Q: How does a small protein get a grip on a surface that mixes greasy side chains, polar groups and exposed backbone? The target is the SseB protein N-terminal domain-containing protein from Janthinobacterium.

Target sequence: MTATPVLTPLKSAFQQSRAENNIELILPELLAAQLHVVIGGQSEQIDLFLVPSPNPERRCVTVAEDPAFLAGIAFPNIPVTGAQLLASIPAEIEVVILHGDGANYLTREQLAWFRRMLAPAA

Starting binder: SIEKFRRIASYLQFLLNLPEGAFYAENGGYFSKRDALRAGREWIREVIEELKEYIRENDDEESREVLEELKEILKEYEEYLQ

Folding the sequences together gives this model.
């Protein structure tokens, strides 16, 4: 027996955020993380694969730090950083992060807050 | 085309295999396997109706097989959510 649980900085940040009731802990690790994003197809224009969020009036993208966690999804994925993800997906789109043994979810409101934290103050 | 419906069915089956341990930020953004399947159930119902309309114009054995697959997936969702 040689396997140990894989606890990435991002996954740990979600756990700590819940334990300390402090979502700010997620942002630095989210920005630095490499996330594989499920897309609808590969062309010069990247089409996001959008599926219903828990709020069925909303849509989300599915991502994972390890593309092995996406292996059951019959769509390609591409790597981006969390910073690139925040900069590139439309403001109304939510994010689901798969970890293999579970998932974390970032609502539209949480993503908007993260984007405000990153905006220049002037 | 029928390939769109096949890919949707594949994704819906993937959701059934999600582990139970999905978690969220505590400030109200909750996402569990149950939440994913609840949203998916509504989507399956819409997709089934759309495929029935497709079959009215393109009735073949392949399309009917995909429809039966989607109905079976819906049954599995309903069993999970009950």
């Amino acid at each position: 027996m040689t396997a140990t649980p894989v606890l990435t900085p991002l996954k740990s940040a979600f756990q700590q955020s819940r334990a300390e009731n402090n979502i700010e802990l997620i942002l630095p690790e989210l920005l630095a993380a490499q996330l594989h994003v499920v897309i609808g197809g590969q062309s010069e224009q990247i089409d996001l694969f959008l599926v219903p969020s828990p709020n069925p009036e909303r849509r989300c993208v599915t991502v994972a730090e390890d593309p092995a966690f996406l292996a059951g999804i019959a769509f390609p994925n591409i790597p981006v950083t969390g910073a690139q993800l925040l900069a590139s997906i439309p403001a109304e789109i939510e994010v689901v992060i798969l970890h293999g043994d579970g998932a974390n979810y970032l609502t539209r409101e949480q993503l908007a807050w993260f984007r405000r934290m990153l905006a220049p103050a002037a | 085309s029928i390939e769109k419906f096949r890919r949707i069915a594949s994704y819906l089956q993937f959701l059934l295999n999600l582990p139970e341990g999905a978690f969220y930020a505590e400030n109200g953004g909750y996402f569990s396997k149950r939440d994913a399947l609840r949203a998916g159930r509504e989507w399956i119902r819409e997709v089934i109706e759309e495929l029935k309309e497709y079959i009215r114009e393109n009735d073949d054995e392949e399309s009917r097989e995909v429809l039966e697959e989607l109905k079976e997936i819906l049954k599995e969702y309903e069993e999970y959510l009950q």

A: It has to cover the greasy parts without leaving polar groups buried and unpaired. Every structure and binding outcome here comes from computation, with no experiment behind it. The starting binder has no reliably modelled placement on the target. Each trial swaps binder residues and is compared with the baseline, the best design so far.

Q: Suppose the first trial changes glutamate 68 to arginine, in the third helix. What happens to binding?

A: Predicted binding stays put. The charge reverses, but Arg68 finds no lasting partner on the target.

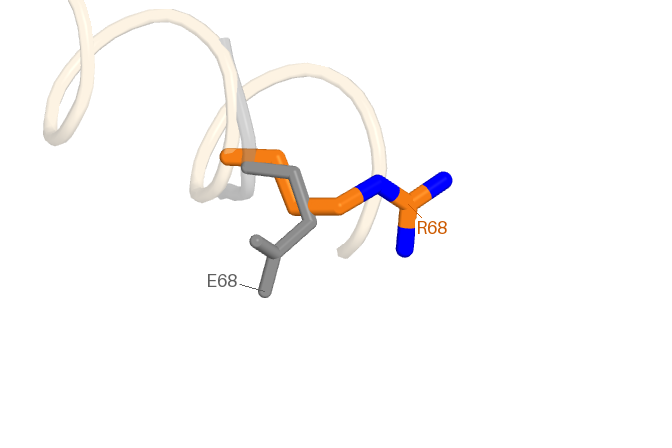
Glutamate 68 to arginine, with the old side chain gray and the new one orange; target residues, blue in close-ups, are too distant to appear. These views use one predicted model apiece and draw its polar contacts as dashes; the text goes by what most predictions agree on, which may be fewer bonds.

Q: How does a variant with alanine 22 to glycine and alanine 25 to lysine compare?

A: It is expected to bind about as the baseline does. A more flexible loop and a charge on the first strand leave the placement unresolved.

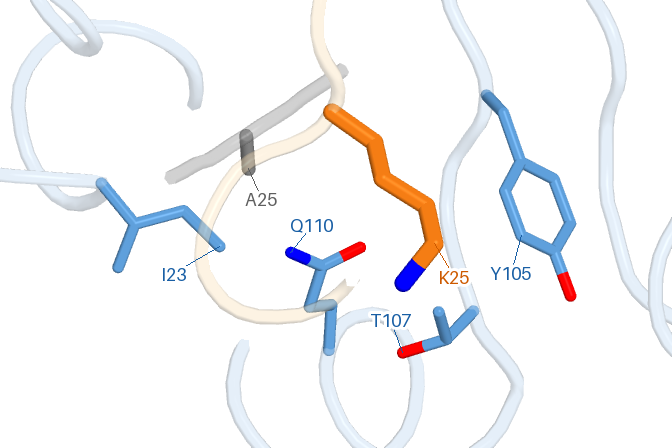
Alanine 25 to lysine, with target Ile23, Tyr105, Thr107 and Gln110.

Q: Which direction does binding move with serine 10 to asparagine, glutamate 26 to arginine and asparagine 27 to glutamine?

A: Nowhere much, by prediction. These polar exchanges in the first helix, first strand and following loop yield no dependable contacts.

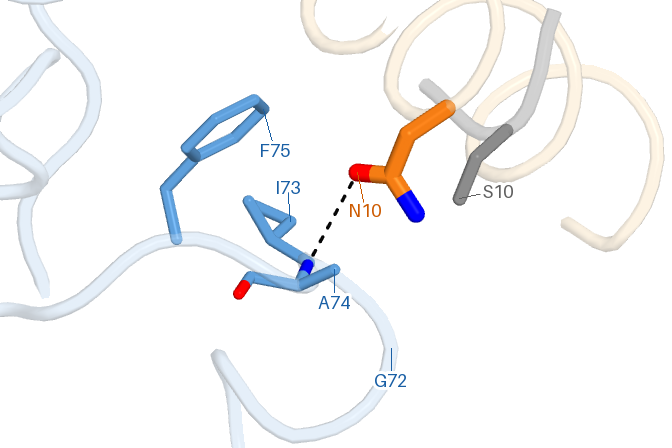
Serine 10 to asparagine, with target Gly72, Ile73, Ala74 and Phe75.

Q: What happens with leucine 18 to valine, tyrosine 30 to phenylalanine and tryptophan 43 to isoleucine?

A: Predicted binding decreases. These swaps trim side chains in a loop, the second strand and the second helix, but without a settled pose the contacts cannot explain the drop.

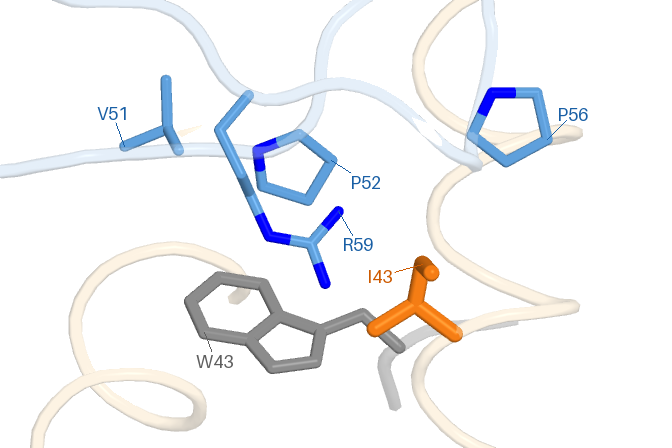
Tryptophan 43 to isoleucine, with target Val51, Pro52, Pro56 and Arg59.

Q: Describe the variant with alanine 22 to glycine, alanine 25 to serine and asparagine 27 to leucine.

A: It binds much like the baseline in the model. Altering the first strand and its flanking loops this way still gives no clear placement.

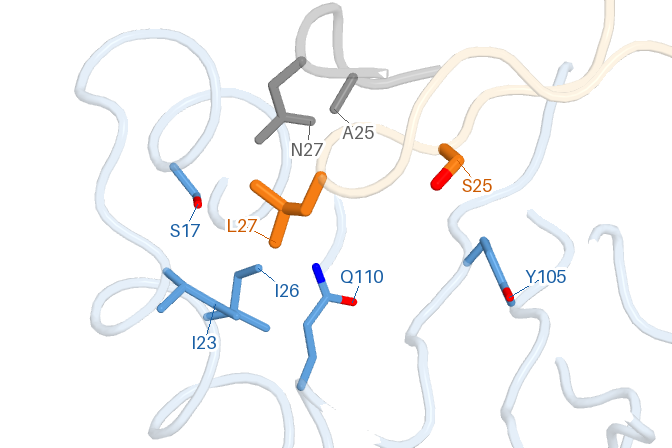
Asparagine 27 to leucine and alanine 25 to serine, with the old binder overlaid on the new pose near target Ile23, Tyr105 and Gln110.

Q: Where does binding go with serine 10 to glutamine, alanine 25 to glycine and alanine 39 to glycine?

A: Computed binding stays flat, although contacts appear. Gln10 rests against target Ala74, while Gly25 grazes target Tyr105 and Gly39, in the second helix, grazes target Pro52. The starting design remains the baseline.

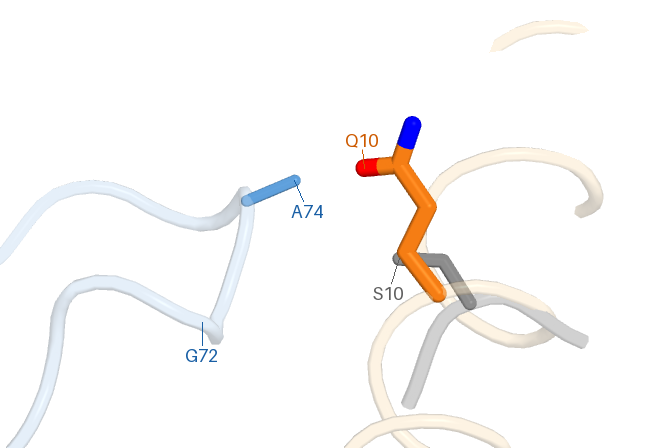
Serine 10 to glutamine, with target Gly72 and Ala74.

Q: Suppose we combine phenylalanine 14 to tyrosine, proline 19 to tyrosine and alanine 25 to serine. What happens?

A: Binding is predicted to decrease. Hydroxyl groups enter the first helix, the next loop and the first strand, but the pose is uncertain and no single swap can be blamed.

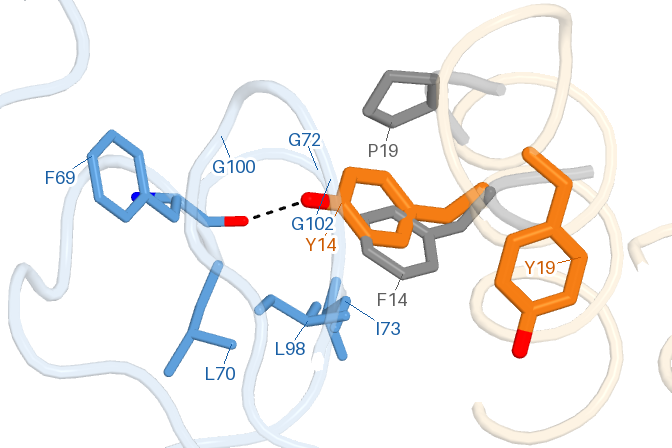
Phenylalanine 14 to tyrosine and proline 19 to tyrosine, with target Phe69, Ile73 and Leu98.

Q: How does phenylalanine 14 to histidine compare on its own?

A: It is expected to bind more weakly. This position may prefer a nonpolar ring, which would also fit the previous trial, but there are no reliable contacts to confirm that.

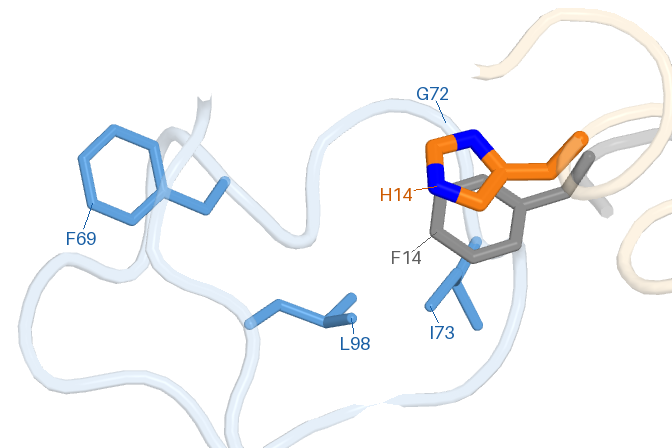
Phenylalanine 14 to histidine, with target Phe69, Gly72, Ile73 and Leu98.

Q: Which way does binding move with lysine 4 to tyrosine and serine 10 to alanine?

A: Upward, in the prediction, and the binder now takes a defined position. In its first helix, Tyr4 lies against target Phe75 and Ala10 brushes target Gly72 and Ala74. Less polar side chains plausibly suit this greasy loop, though the credit cannot be divided. Both swaps enter the baseline.

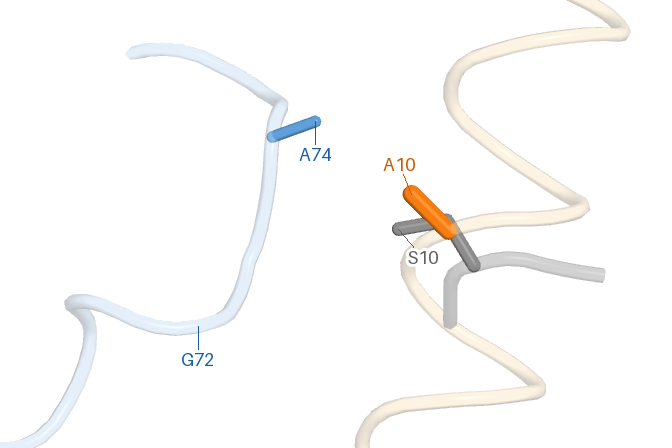
Serine 10 to alanine, with target Gly72 and Ala74.

Q: What happens if we change tyrosine 11 to serine?

A: Predicted binding decreases. From the first helix, Tyr11 covers target Phe49, Val51 and Ile73. Serine is probably too small and polar for that hydrophobic patch, and the pose becomes uncertain.

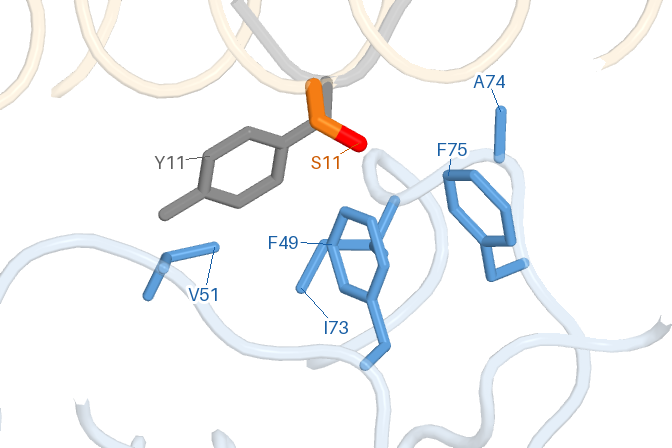
Tyrosine 11 to serine, with target Phe49, Val51 and Ile73.

Q: Describe how the glutamate 26 to aspartate variant binds.

A: About as the baseline does, by computation. Glu26 leans on target Arg18, whereas the shorter aspartate keeps no consistent contact. That interaction seems dispensable, and Glu26 stays.

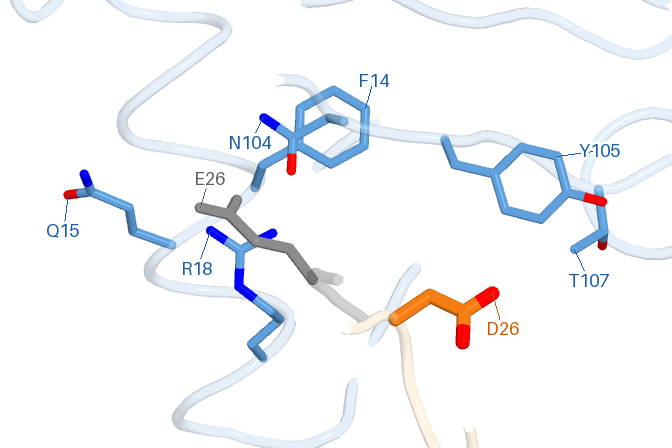
Glutamate 26 to aspartate, with target Arg18, Tyr105 and Thr107.

Q: Which direction does tyrosine 11 to glutamine take binding?

A: Sharply downward, in the model. The ring's contacts with target Phe49, Val51 and Ile73 again give way to an unresolved pose. Glutamine is longer than serine, so reach alone apparently cannot replace a broad aromatic face.

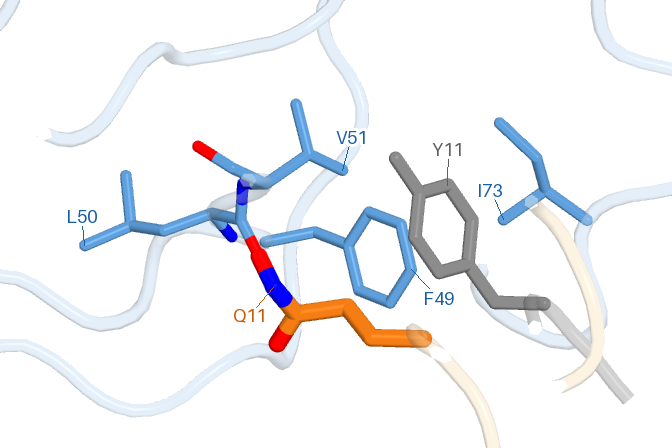
Tyrosine 11 to glutamine, with target Phe49, Leu50, Val51 and Ile73.

Q: Suppose we introduce arginine 7 to tryptophan and asparagine 27 to tyrosine. What follows?

A: Predicted binding falls steeply. Arg7, in the first helix, lies along target Ala74 and Phe75, and Asn27 has a backbone hydrogen bond with target Gln110. With the swaps, no placement is trustworthy. Either bulky ring might crowd the interface.

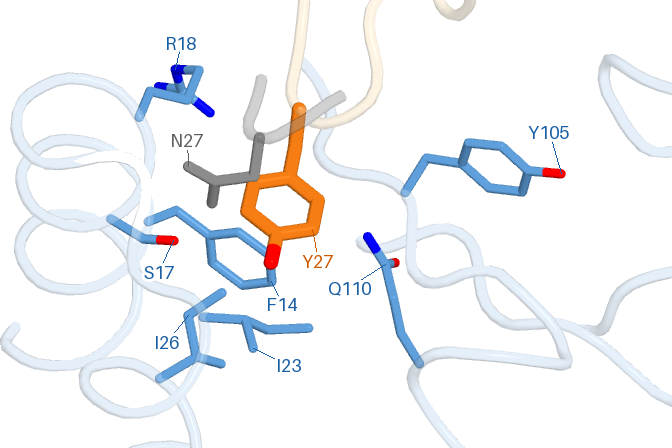
Asparagine 27 to tyrosine, with target Arg18, Ile23, Tyr105 and Gln110.

Q: How does glycine 40 to histidine compare?

A: It is predicted to bind much more tightly. Gly40, in the second helix, has no persistent contact, while His40 settles against target Pro52. Binder Tyr24 also gains target Arg18, and binder Ala39 gains target Pro54. Rings often stack well on proline, and replacing glycine may also steady the helix. His40 joins the baseline.

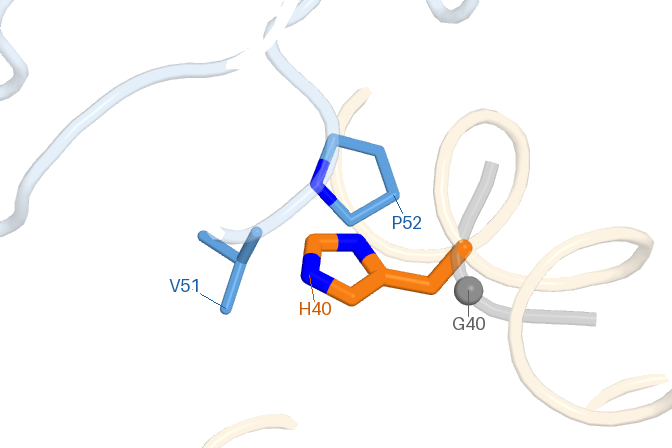
Glycine 40 to histidine, with target Val51 and Pro52.

Q: Where does binding move with tryptophan 43 to phenylalanine?

A: Downward, by prediction. Trp43 spans target Phe49, Val51 and Pro52, but phenylalanine reaches only Pro52, and binder Tyr24 loses target Arg18. The larger ring system seems necessary to cover the patch, consistent with the earlier decline involving isoleucine here.

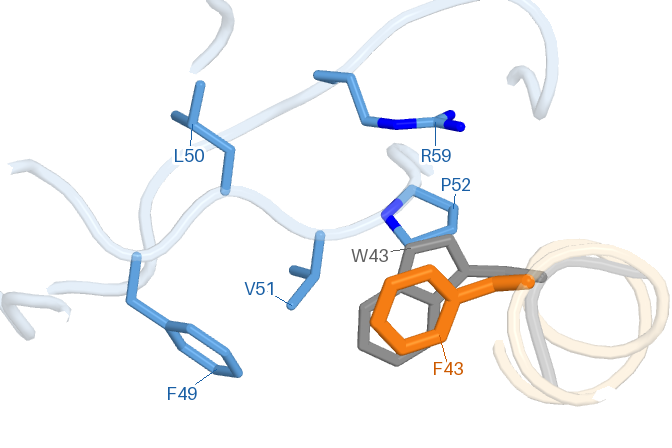
Tryptophan 43 to phenylalanine, with target Phe49, Val51 and Pro52.

Q: What happens with alanine 22 to phenylalanine?

A: Predicted binding increases. Ala22 only skims target Asp101, Gly102 and Ala103, whereas Phe22 presses against them and reaches target Leu98. Binder Phe23 trades packing against target Ala103 for a hydrogen bond between their backbones. Binder Tyr4 loses target Gln42 and binder Tyr24 loses target Arg18, but the added coverage and strand pairing apparently outweigh this. Phe22 is kept.

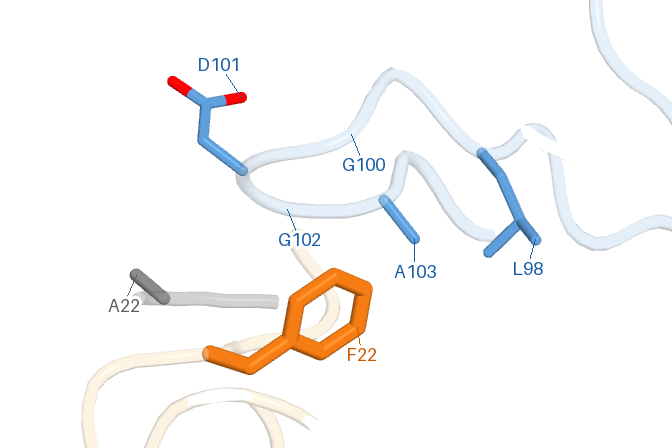
Alanine 22 to phenylalanine, with target Leu98, Asp101, Gly102 and Ala103.

Q: Describe the variant with isoleucine 8 to tyrosine.

A: It is expected to bind more weakly than the baseline. Both first-helix side chains meet target Phe49 and Phe75, and binder Tyr4 even gains packing and a hydrogen bond to the backbone of target Gly40. These contacts don't explain the decline; tyrosine may be too bulky or polar here.

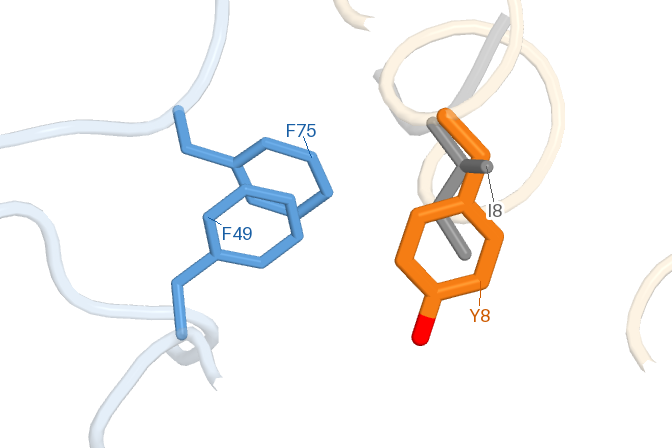
Isoleucine 8 to tyrosine, with target Phe49 and Phe75.

Q: Which way does binding go with isoleucine 8 to valine, tyrosine 24 to isoleucine and alanine 25 to tyrosine?

A: Upward, in the model, and all are carried forward. Val8 keeps target Phe75 but gives up Phe49. Ile24 retains target Ala103 and exchanges Val96 for Pro54 and Tyr105. Tyr25, like the alanine, touches target Arg18 and hydrogen-bonds backbone to backbone with target Ala103 and Tyr105. Isoleucine and tyrosine both suit strands and may reinforce that pairing, but no swap is isolated.

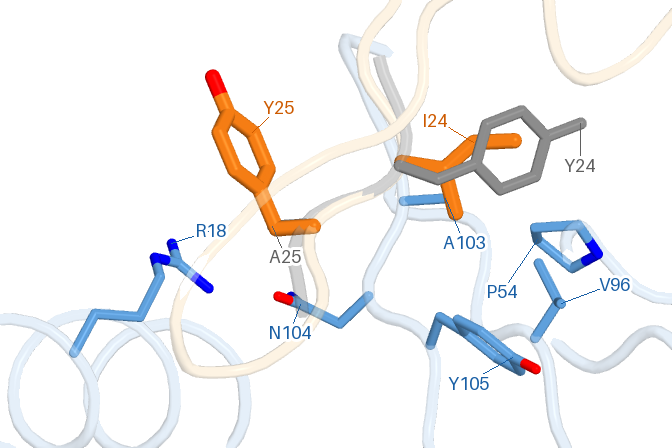
Alanine 25 to tyrosine and tyrosine 24 to isoleucine, with target Arg18, Pro54, Ala103 and Tyr105.

Q: Which design is best overall?

A: That last variant, with a confidently modelled interface and far better predicted binding than the start. It carries Tyr4, Val8, Ala10, Phe22, Ile24, Tyr25 and His40.

Final binder: SIEYFRRVAAYLQFLLNLPEGFFIYENGGYFSKRDALRAHREWIREVIEELKEYIRENDDEESREVLEELKEILKEYEEYLQ

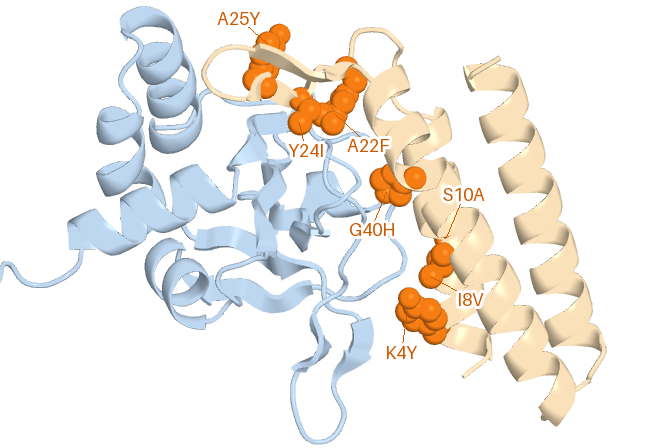
The final complex, with the target pale blue, the binder pale orange and side chains that differ from the start as orange spheres.

Q: What does this target want from a binder?

A: The predictions favor hydrophobic coverage beside a paired strand. Large aromatics at binder positions 11 and 43 cover target Phe49 and Val51, while binder Phe14 meets target Ile73 and Leu98. Binder Tyr4, Arg7 and a compact aliphatic residue at 8 gather around target Phe75. Rings at binder positions 40 and 22 suit target Pro52 and the Asp101 to Ala103 stretch, respectively.

Binder Phe23 and Tyr25 pair with the target backbone at Ala103 and Tyr105, and binder Ile24, Glu26 and Phe31 surround that same tyrosine.

The predictions argue against serine or glutamine at binder position 11, histidine at 14, a smaller ring at 43, tyrosine at 8, and bulky aromatics at 7 and 27 together.